Designing an antibody Fv against a Chamaesiphon PIN domain protein

Target, a putative nucleic acid-binding protein: MSIWILDTDHLSLLHRENSQLIERLSLHQQDRVVITIVTAEEQLRGRLSVISKASDPKSKTSLSLAYQNLRLTIESLQEFEQIDFDLEAESIYHQLRQQKIRIGTQDLRIASIALANQATLLTRNYRDFSQVPNLIIDDWTRADR

Starting binder: VH: EVQLEQSGAELMKPGASVKISCKATGYSKADRNIEWIKQRPGHSLEWIGEILQLENEEYYNEKVKGKVTFTADASSNTAYMQLSSLTSEDSAVYYCARPRRDDSYWGQGTTLTVSS VL: DIELTQSPATLSVTPGDSVSLSCRASQSVGRLLHWYQQKSHESPRLLIKYATQLDSGIPSRFSGSGSGTDFTLSINSVETEDFGVYFCQQRYDDEPTFGGGTKLDIK

A model of the two together, with the target as the first chain:
Amino acid sequence: MSIWILDTDHLSLLHRENSQLIERLSLHQQDRVVITIVTAEEQLRGRLSVISKASDPKSKTSLSLAYQNLRLTIESLQEFEQIDFDLEAESIYHQLRQQKIRIGTQDLRIASIALANQATLLTRNYRDFSQVPNLIIDDWTRADR
Amino acid sequence: EVQLEQSGAELMKPGASVKISCKATGYSKADRNIEWIKQRPGHSLEWIGEILQLENEEYYNEKVKGKVTFTADASSNTAYMQLSSLTSEDSAVYYCARPRRDDSYWGQGTTLTVSS
Amino acid sequence: DIELTQSPATLSVTPGDSVSLSCRASQSVGRLLHWYQQKSHESPRLLIKYATQLDSGIPSRFSGSGSGTDFTLSINSVETEDFGVYFCQQRYDDEPTFGGGTKLDIK
């Protein structure tokens, strides 16, 4: 049983019903397809940013719509198994920082969770994640196999 | 477990506008996306478009641009399709459905009749 | 737009017969082709997803085959509740389309 972690780009494409991603998911129904708590954090931070903008009297983005979107995001995230940034992931994260791997902090935390769980990270960001030693990366949004 | 309940049949005159509702109960799927499909009597199914509520995006079949508007109210789990400037060619059964992700949920259909 | 051509338009059979329904796409859609059943005065019901996978609760007498441009829905030993209209649908591009349908009638 394999563990596949959806990075933020795959999660967004899943919400947009990307046909390649959906086809690949149909072939892996017996596997664990999950997100990380770091990805959940990113989704929520995006909604909170919109609420902050909508609070400006000049900006008339609908404040009520911004809060409705926050609620929908909270409900949506609960439909996914979420893997924690636990003590093992934290240890791996610190080891990777000592190796001076030059990717963003949030991405490095996601990679650390993937390594701790021996999971494959599904992402379009090969450029950054290929710098992480031993990380297995794939992209289910491409038309290959 | 998820059910889509549509508003009742409508009899309308040419030139009017109508709003058809689609309420989801038994929740709670991640994306809350709703697609709309038209079926004229004796004809096949025609995809009208969809609303992607989490992305706040709407997509319409090019043939219906300017005729159809999608909206949704997340607090009541209800999606809406408005048709404007009705003609007899708009007479059909209209379905709402959840786009596929291993789920297949369709509303019961709303019959729209446009006649002089 | 990707056009789906279904044949035959009507197929008259006796319960117990085995039948095959054809759907041909104007360009490759990979495996992103689905089959629906619609009985009189009912909403469409998904039968086969991704060309070959039975949806939950669908009897094993239904099967799908094909990929690319040519697809087949097979019903082994038709039962009386199988009569109705069958549609194929593609979701390869961002504007899904349906075939014209095949009506399965009692002989």

The site is largely helical and mixes charged residues (R16, E17, E23, E79) with hydrophobic ones (L14, I22, L72). Binder residues carry H: or L: for the heavy or light chain, numbered sequentially along each, and target residues have no prefix. All structures and outcomes here are computed, not measured. Each design is built on and compared with the reference, the best design so far.

Is D to L at position H:31, where the aspartate makes no steady target contact, expected to increase affinity? Yes, an increase is expected, and this design becomes the reference. The leucine makes no steady contact either, but neighboring H:R32 trades L72 and E75 for a hydrogen bond to S76 and a salt bridge with E79. The benefit may be indirect, through a shift in the loop.

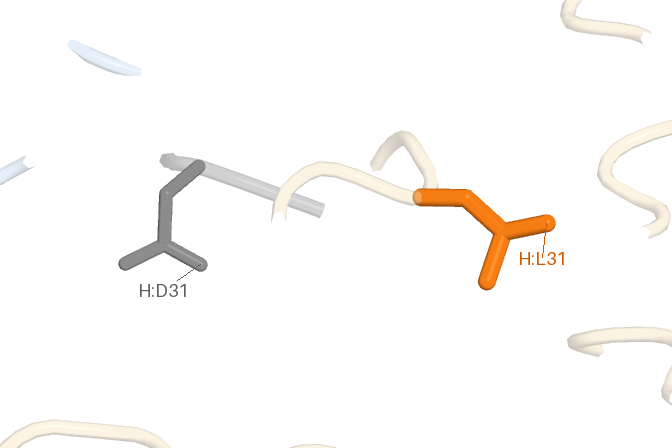
D to L at H:31, with the old side chain gray and the new one orange; target residues, blue in other close-ups, are too distant to draw. Each close-up shows one of several predicted models, with close polar atoms joined by dashes; the text goes by what most predictions agree on, which may be fewer bonds.

H:P99 rests against E17. Does P to R at position H:99 outperform the reference in predicted binding? It does, and the mutation is kept. The arginine forms a salt bridge with E17, and H:R100 gains one with E79. Positive charge probably suits this acidic patch.

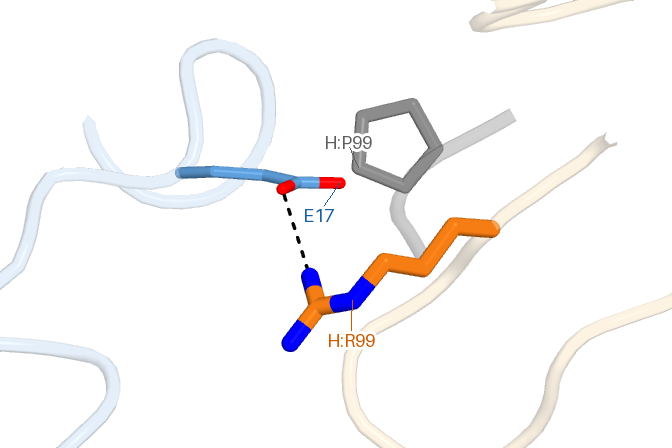
P to R at H:99, with target E17.

Would you expect G to Y at position L:30, where glycine only grazes E23, to loosen the modelled hold? No, it tightens it, and the tyrosine stays. The ring lies against A143, near the target's C terminus, while L:L32 picks up Q20. This added surface apparently outweighs the contacts that L:R31 loses.

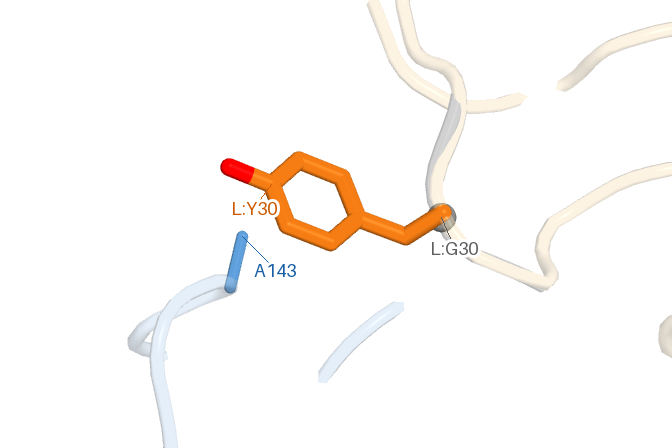
G to Y at L:30, with target A143.

H:N33 hydrogen-bonds to the backbone of H15. Is N to S at position H:33 expected to raise affinity? No, a large decrease is expected, so the reference stands. The complex can no longer be modelled with confidence. Serine may be too short to support this part of the interface, but there are no reliable contacts to confirm that.

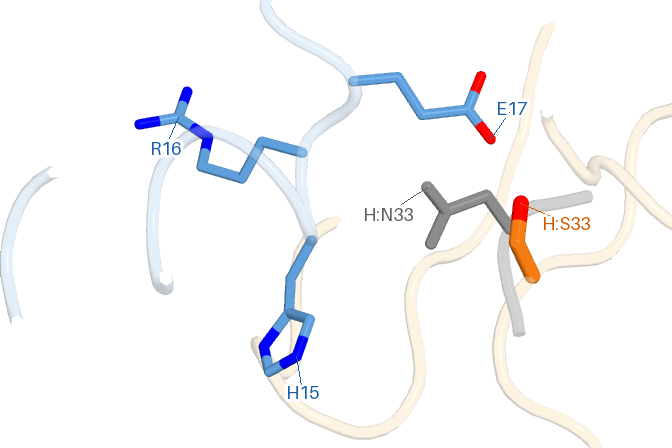
N to S at H:33, with target H15, R16 and E17.

H:L52 leans on R16, and H:D102 just brushes I22 and S26. Do L to F at position H:52 and D to L at position H:102 together outperform the reference? Yes, by a large predicted margin, and both carry forward. The phenylalanine keeps the R16 contact, the leucine settles against I22 and S26, and H:R101 gains a salt bridge with E17. An aromatic ring can stack on arginine, and leucine suits I22 better than a charge does, but neither mutation can be credited separately. H:N33 loses its bond to H15 here, so that bond alone is unlikely to explain the serine result.

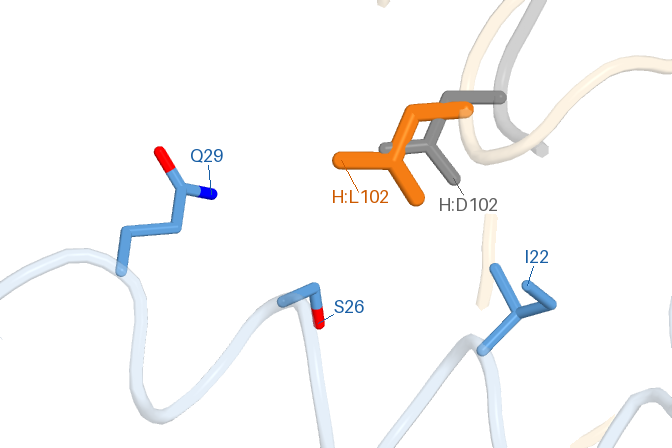
D to L at H:102, with target I22, S26 and Q29.

H:R101 touches L14, makes a backbone hydrogen bond with E17, and forms salt bridges with E17 and E79. Would R to Y at position H:101 loosen the predicted hold? Yes, it loosens, and arginine is retained. Tyrosine keeps the L14 contact and backbone bond and hydrogen-bonds to E79, but both salt bridges go. The missing charge is the likely cost.

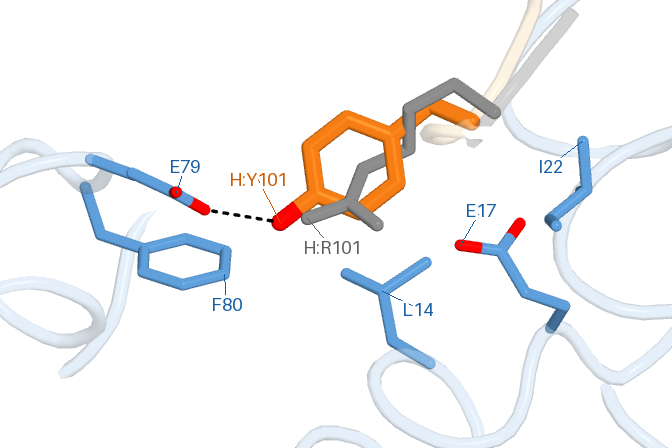
R to Y at H:101, with target L14, E17, I22, E79 and F80.

Is N to D at position H:56, which has no stable contact with the target, expected to increase affinity? No, essentially no change is expected, and the reference stands. The aspartate also stays clear of the target. H:R101 loses its salt bridge with E79, which suggests that this bridge alone is dispensable.

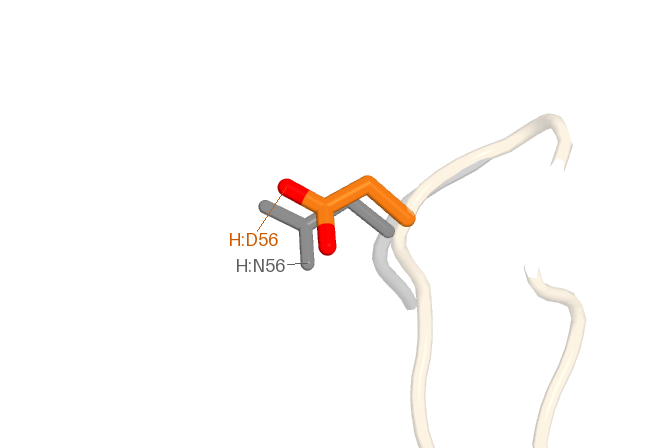
N to D at H:56, with no target residue near enough to draw.

H:L54 makes a backbone hydrogen bond with R47 and sits against L72. Does L to V at position H:54 outperform the reference? No, predicted binding is on par, and leucine stays. Valine keeps both interactions, so a smaller hydrophobic side chain seems sufficient.

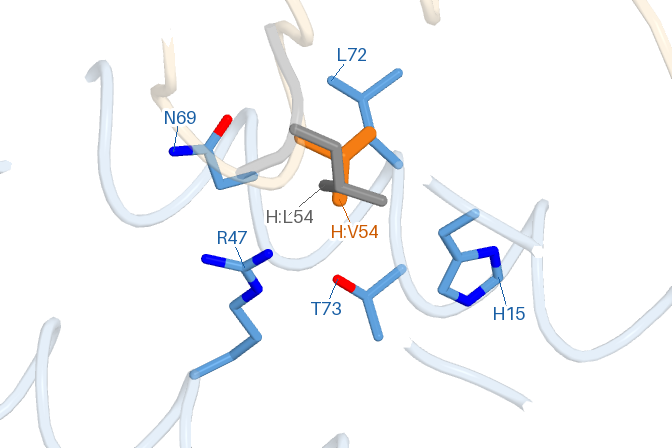
L to V at H:54, with target H15, R47, N69, L72 and T73.

H:E55 lies along R16, and H:L102 covers I22 and S26. Would you expect E to L at position H:55, with L to Y at position H:102, to loosen the hold? Yes, it is predicted to loosen, and neither is kept. The leucine touches H15 and R16, while the tyrosine extends to L25 and Q29 and hydrogen-bonds to the backbone of L25 and S26. However, H:R101 loses both salt bridges. That loss, or removing the acid beside R16, may outweigh the added contacts, and either mutation could be responsible.

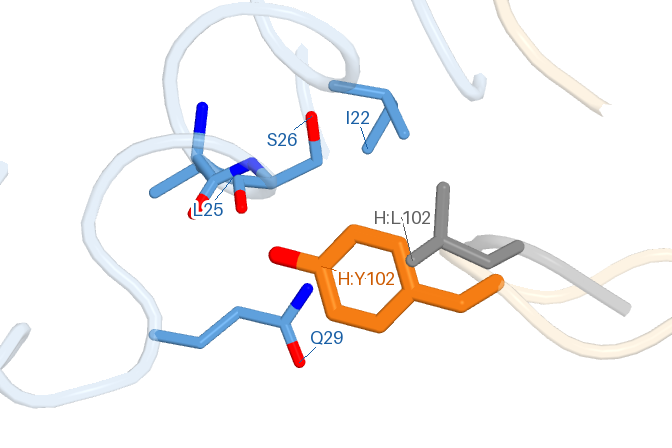
L to Y at H:102, with target I22, L25, S26 and Q29.

L:Y30 now lies against A143 and D144. Is Y to S at position L:30 expected to increase affinity? No, a large decrease is expected, and tyrosine remains. Serine holds no lasting contact, L:L32 loses Q20, and L:Y92 loses A143. A small side chain probably cannot reach the target's tail.

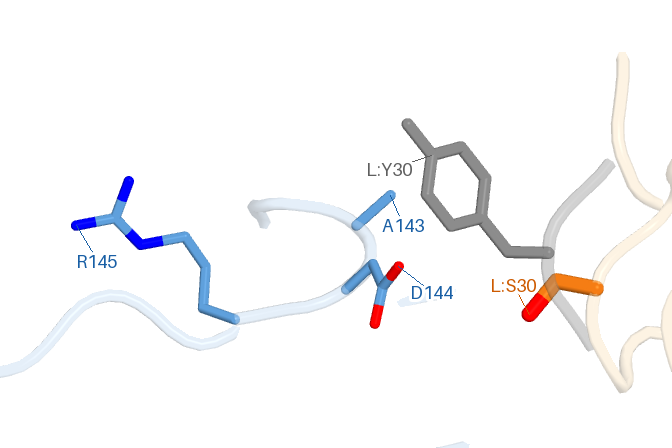
Y to S at L:30, with target A143, D144 and R145.

Does Y to W at position L:30, replacing the same ring on A143 and D144, outperform the reference? No, it underperforms in predicted binding and is set aside. Tryptophan touches both residues, though L:Y92 loses A143. The larger ring may fit less well, but the contacts give no clear explanation.

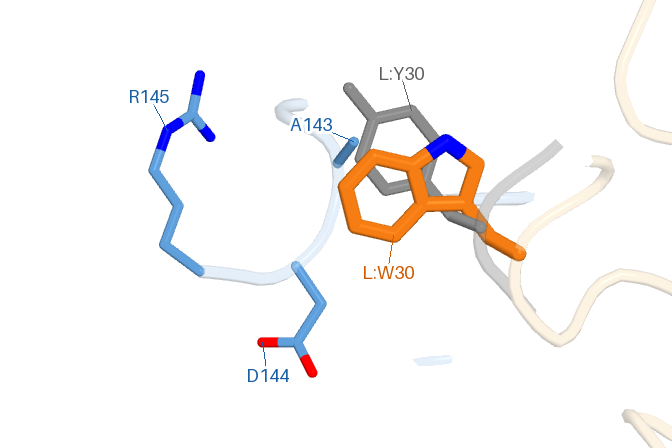
Y to W at L:30, with target A143, D144 and R145.

L:L32 nestles against S19, Q20 and E23. Would L to Y at position L:32 loosen the hold? No, the predicted hold is about the same, and leucine stays. Tyrosine keeps those contacts, reaches A143 and hydrogen-bonds to E23. Meanwhile L:Y30 loses D144 and L:Q53 loses its bond to S26, so gains and losses may cancel.

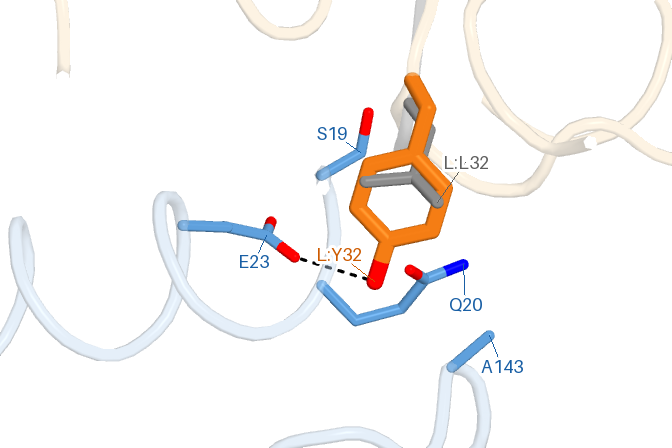
L to Y at L:32, with target S19, Q20, E23 and A143.

H:L54 meets R47 and L72, and H:E55 meets R16. Are L to V at position H:54 and E to M at position H:55 together expected to increase affinity? No, a decrease is expected, and the reference stands. Valine keeps the R47 bond but trades L72 for H15, while methionine touches S12, H15 and R16. Valine alone was neutral, so suspicion falls on the methionine or the pairing. Both designs that remove this glutamate fare worse, hinting that negative charge near R16 helps.

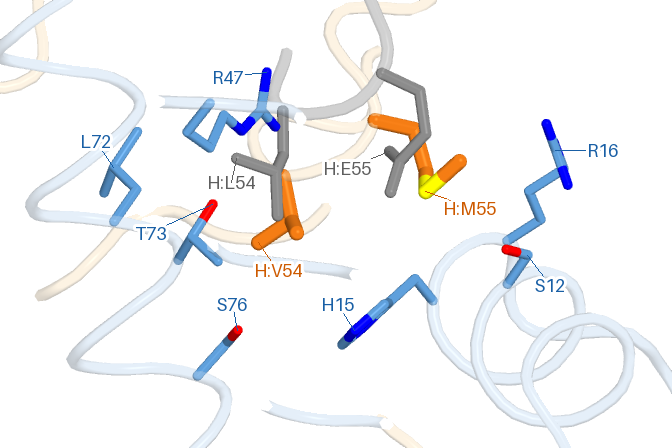
L to V at H:54 and E to M at H:55, with target S12, H15, R16, R47, L72, T73 and S76.

H:R32 by now has no consistent target contact, while L:Y30 touches A143 and D144. Do R to L at position H:32 and Y to F at position L:30 together outperform the reference? No, predicted binding is on par, and neither is adopted. The leucine stays clear of the target, and phenylalanine keeps both contacts, suggesting that the ring matters more than the hydroxyl. L:Y92 loses A143 here too, so that loss alone is unlikely to explain the tryptophan result.

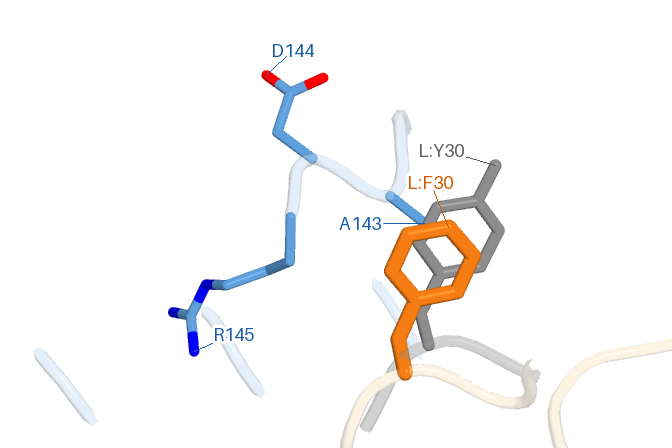
Y to F at L:30, with target A143, D144 and R145.

The best design is the fifth, carrying H:L31, H:F52, H:R99, H:L102 and L:Y30. It is predicted to bind far better than the start, with a confidently modelled interface in which H:L31 now touches H15.

Final binder: VH: EVQLEQSGAELMKPGASVKISCKATGYSKALRNIEWIKQRPGHSLEWIGEIFQLENEEYYNEKVKGKVTFTADASSNTAYMQLSSLTSEDSAVYYCARRRRLDSYWGQGTTLTVSS VL: DIELTQSPATLSVTPGDSVSLSCRASQSVYRLLHWYQQKSHESPRLLIKYATQLDSGIPSRFSGSGSGTDFTLSINSVETEDFGVYFCQQRYDDEPTFGGGTKLDIK

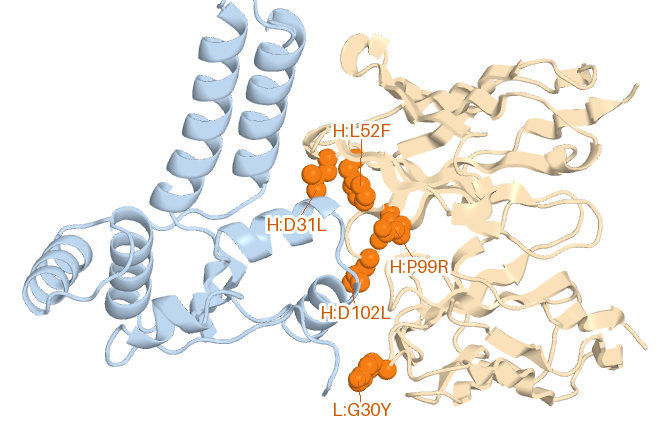
The final complex, with the target pale blue, the binder pale orange and side chains that differ from the start as orange spheres.

Against this target, the predictions favor arginines at H:99 to H:101, facing the acidic E17 and E79. They favor a tyrosine-sized ring at L:30 against A143 and D144. Phenylalanine at H:52 on R16 and leucine at H:102 on I22 and S26 are supported as a pair. Around R16, the best design also keeps glutamates at H:55 and H:57. Leucine is favored over aspartate at H:31, while H:54 accepts leucine or valine and L:32 accepts leucine or tyrosine.

The predictions argue against serine at H:33, against glycine, serine or tryptophan at L:30, and against replacing H:R101 with tyrosine. Less certainly, they argue against a hydrophobic residue at H:55. Extra contacts alone do not ensure better predicted binding, especially when they come at the expense of matched charges.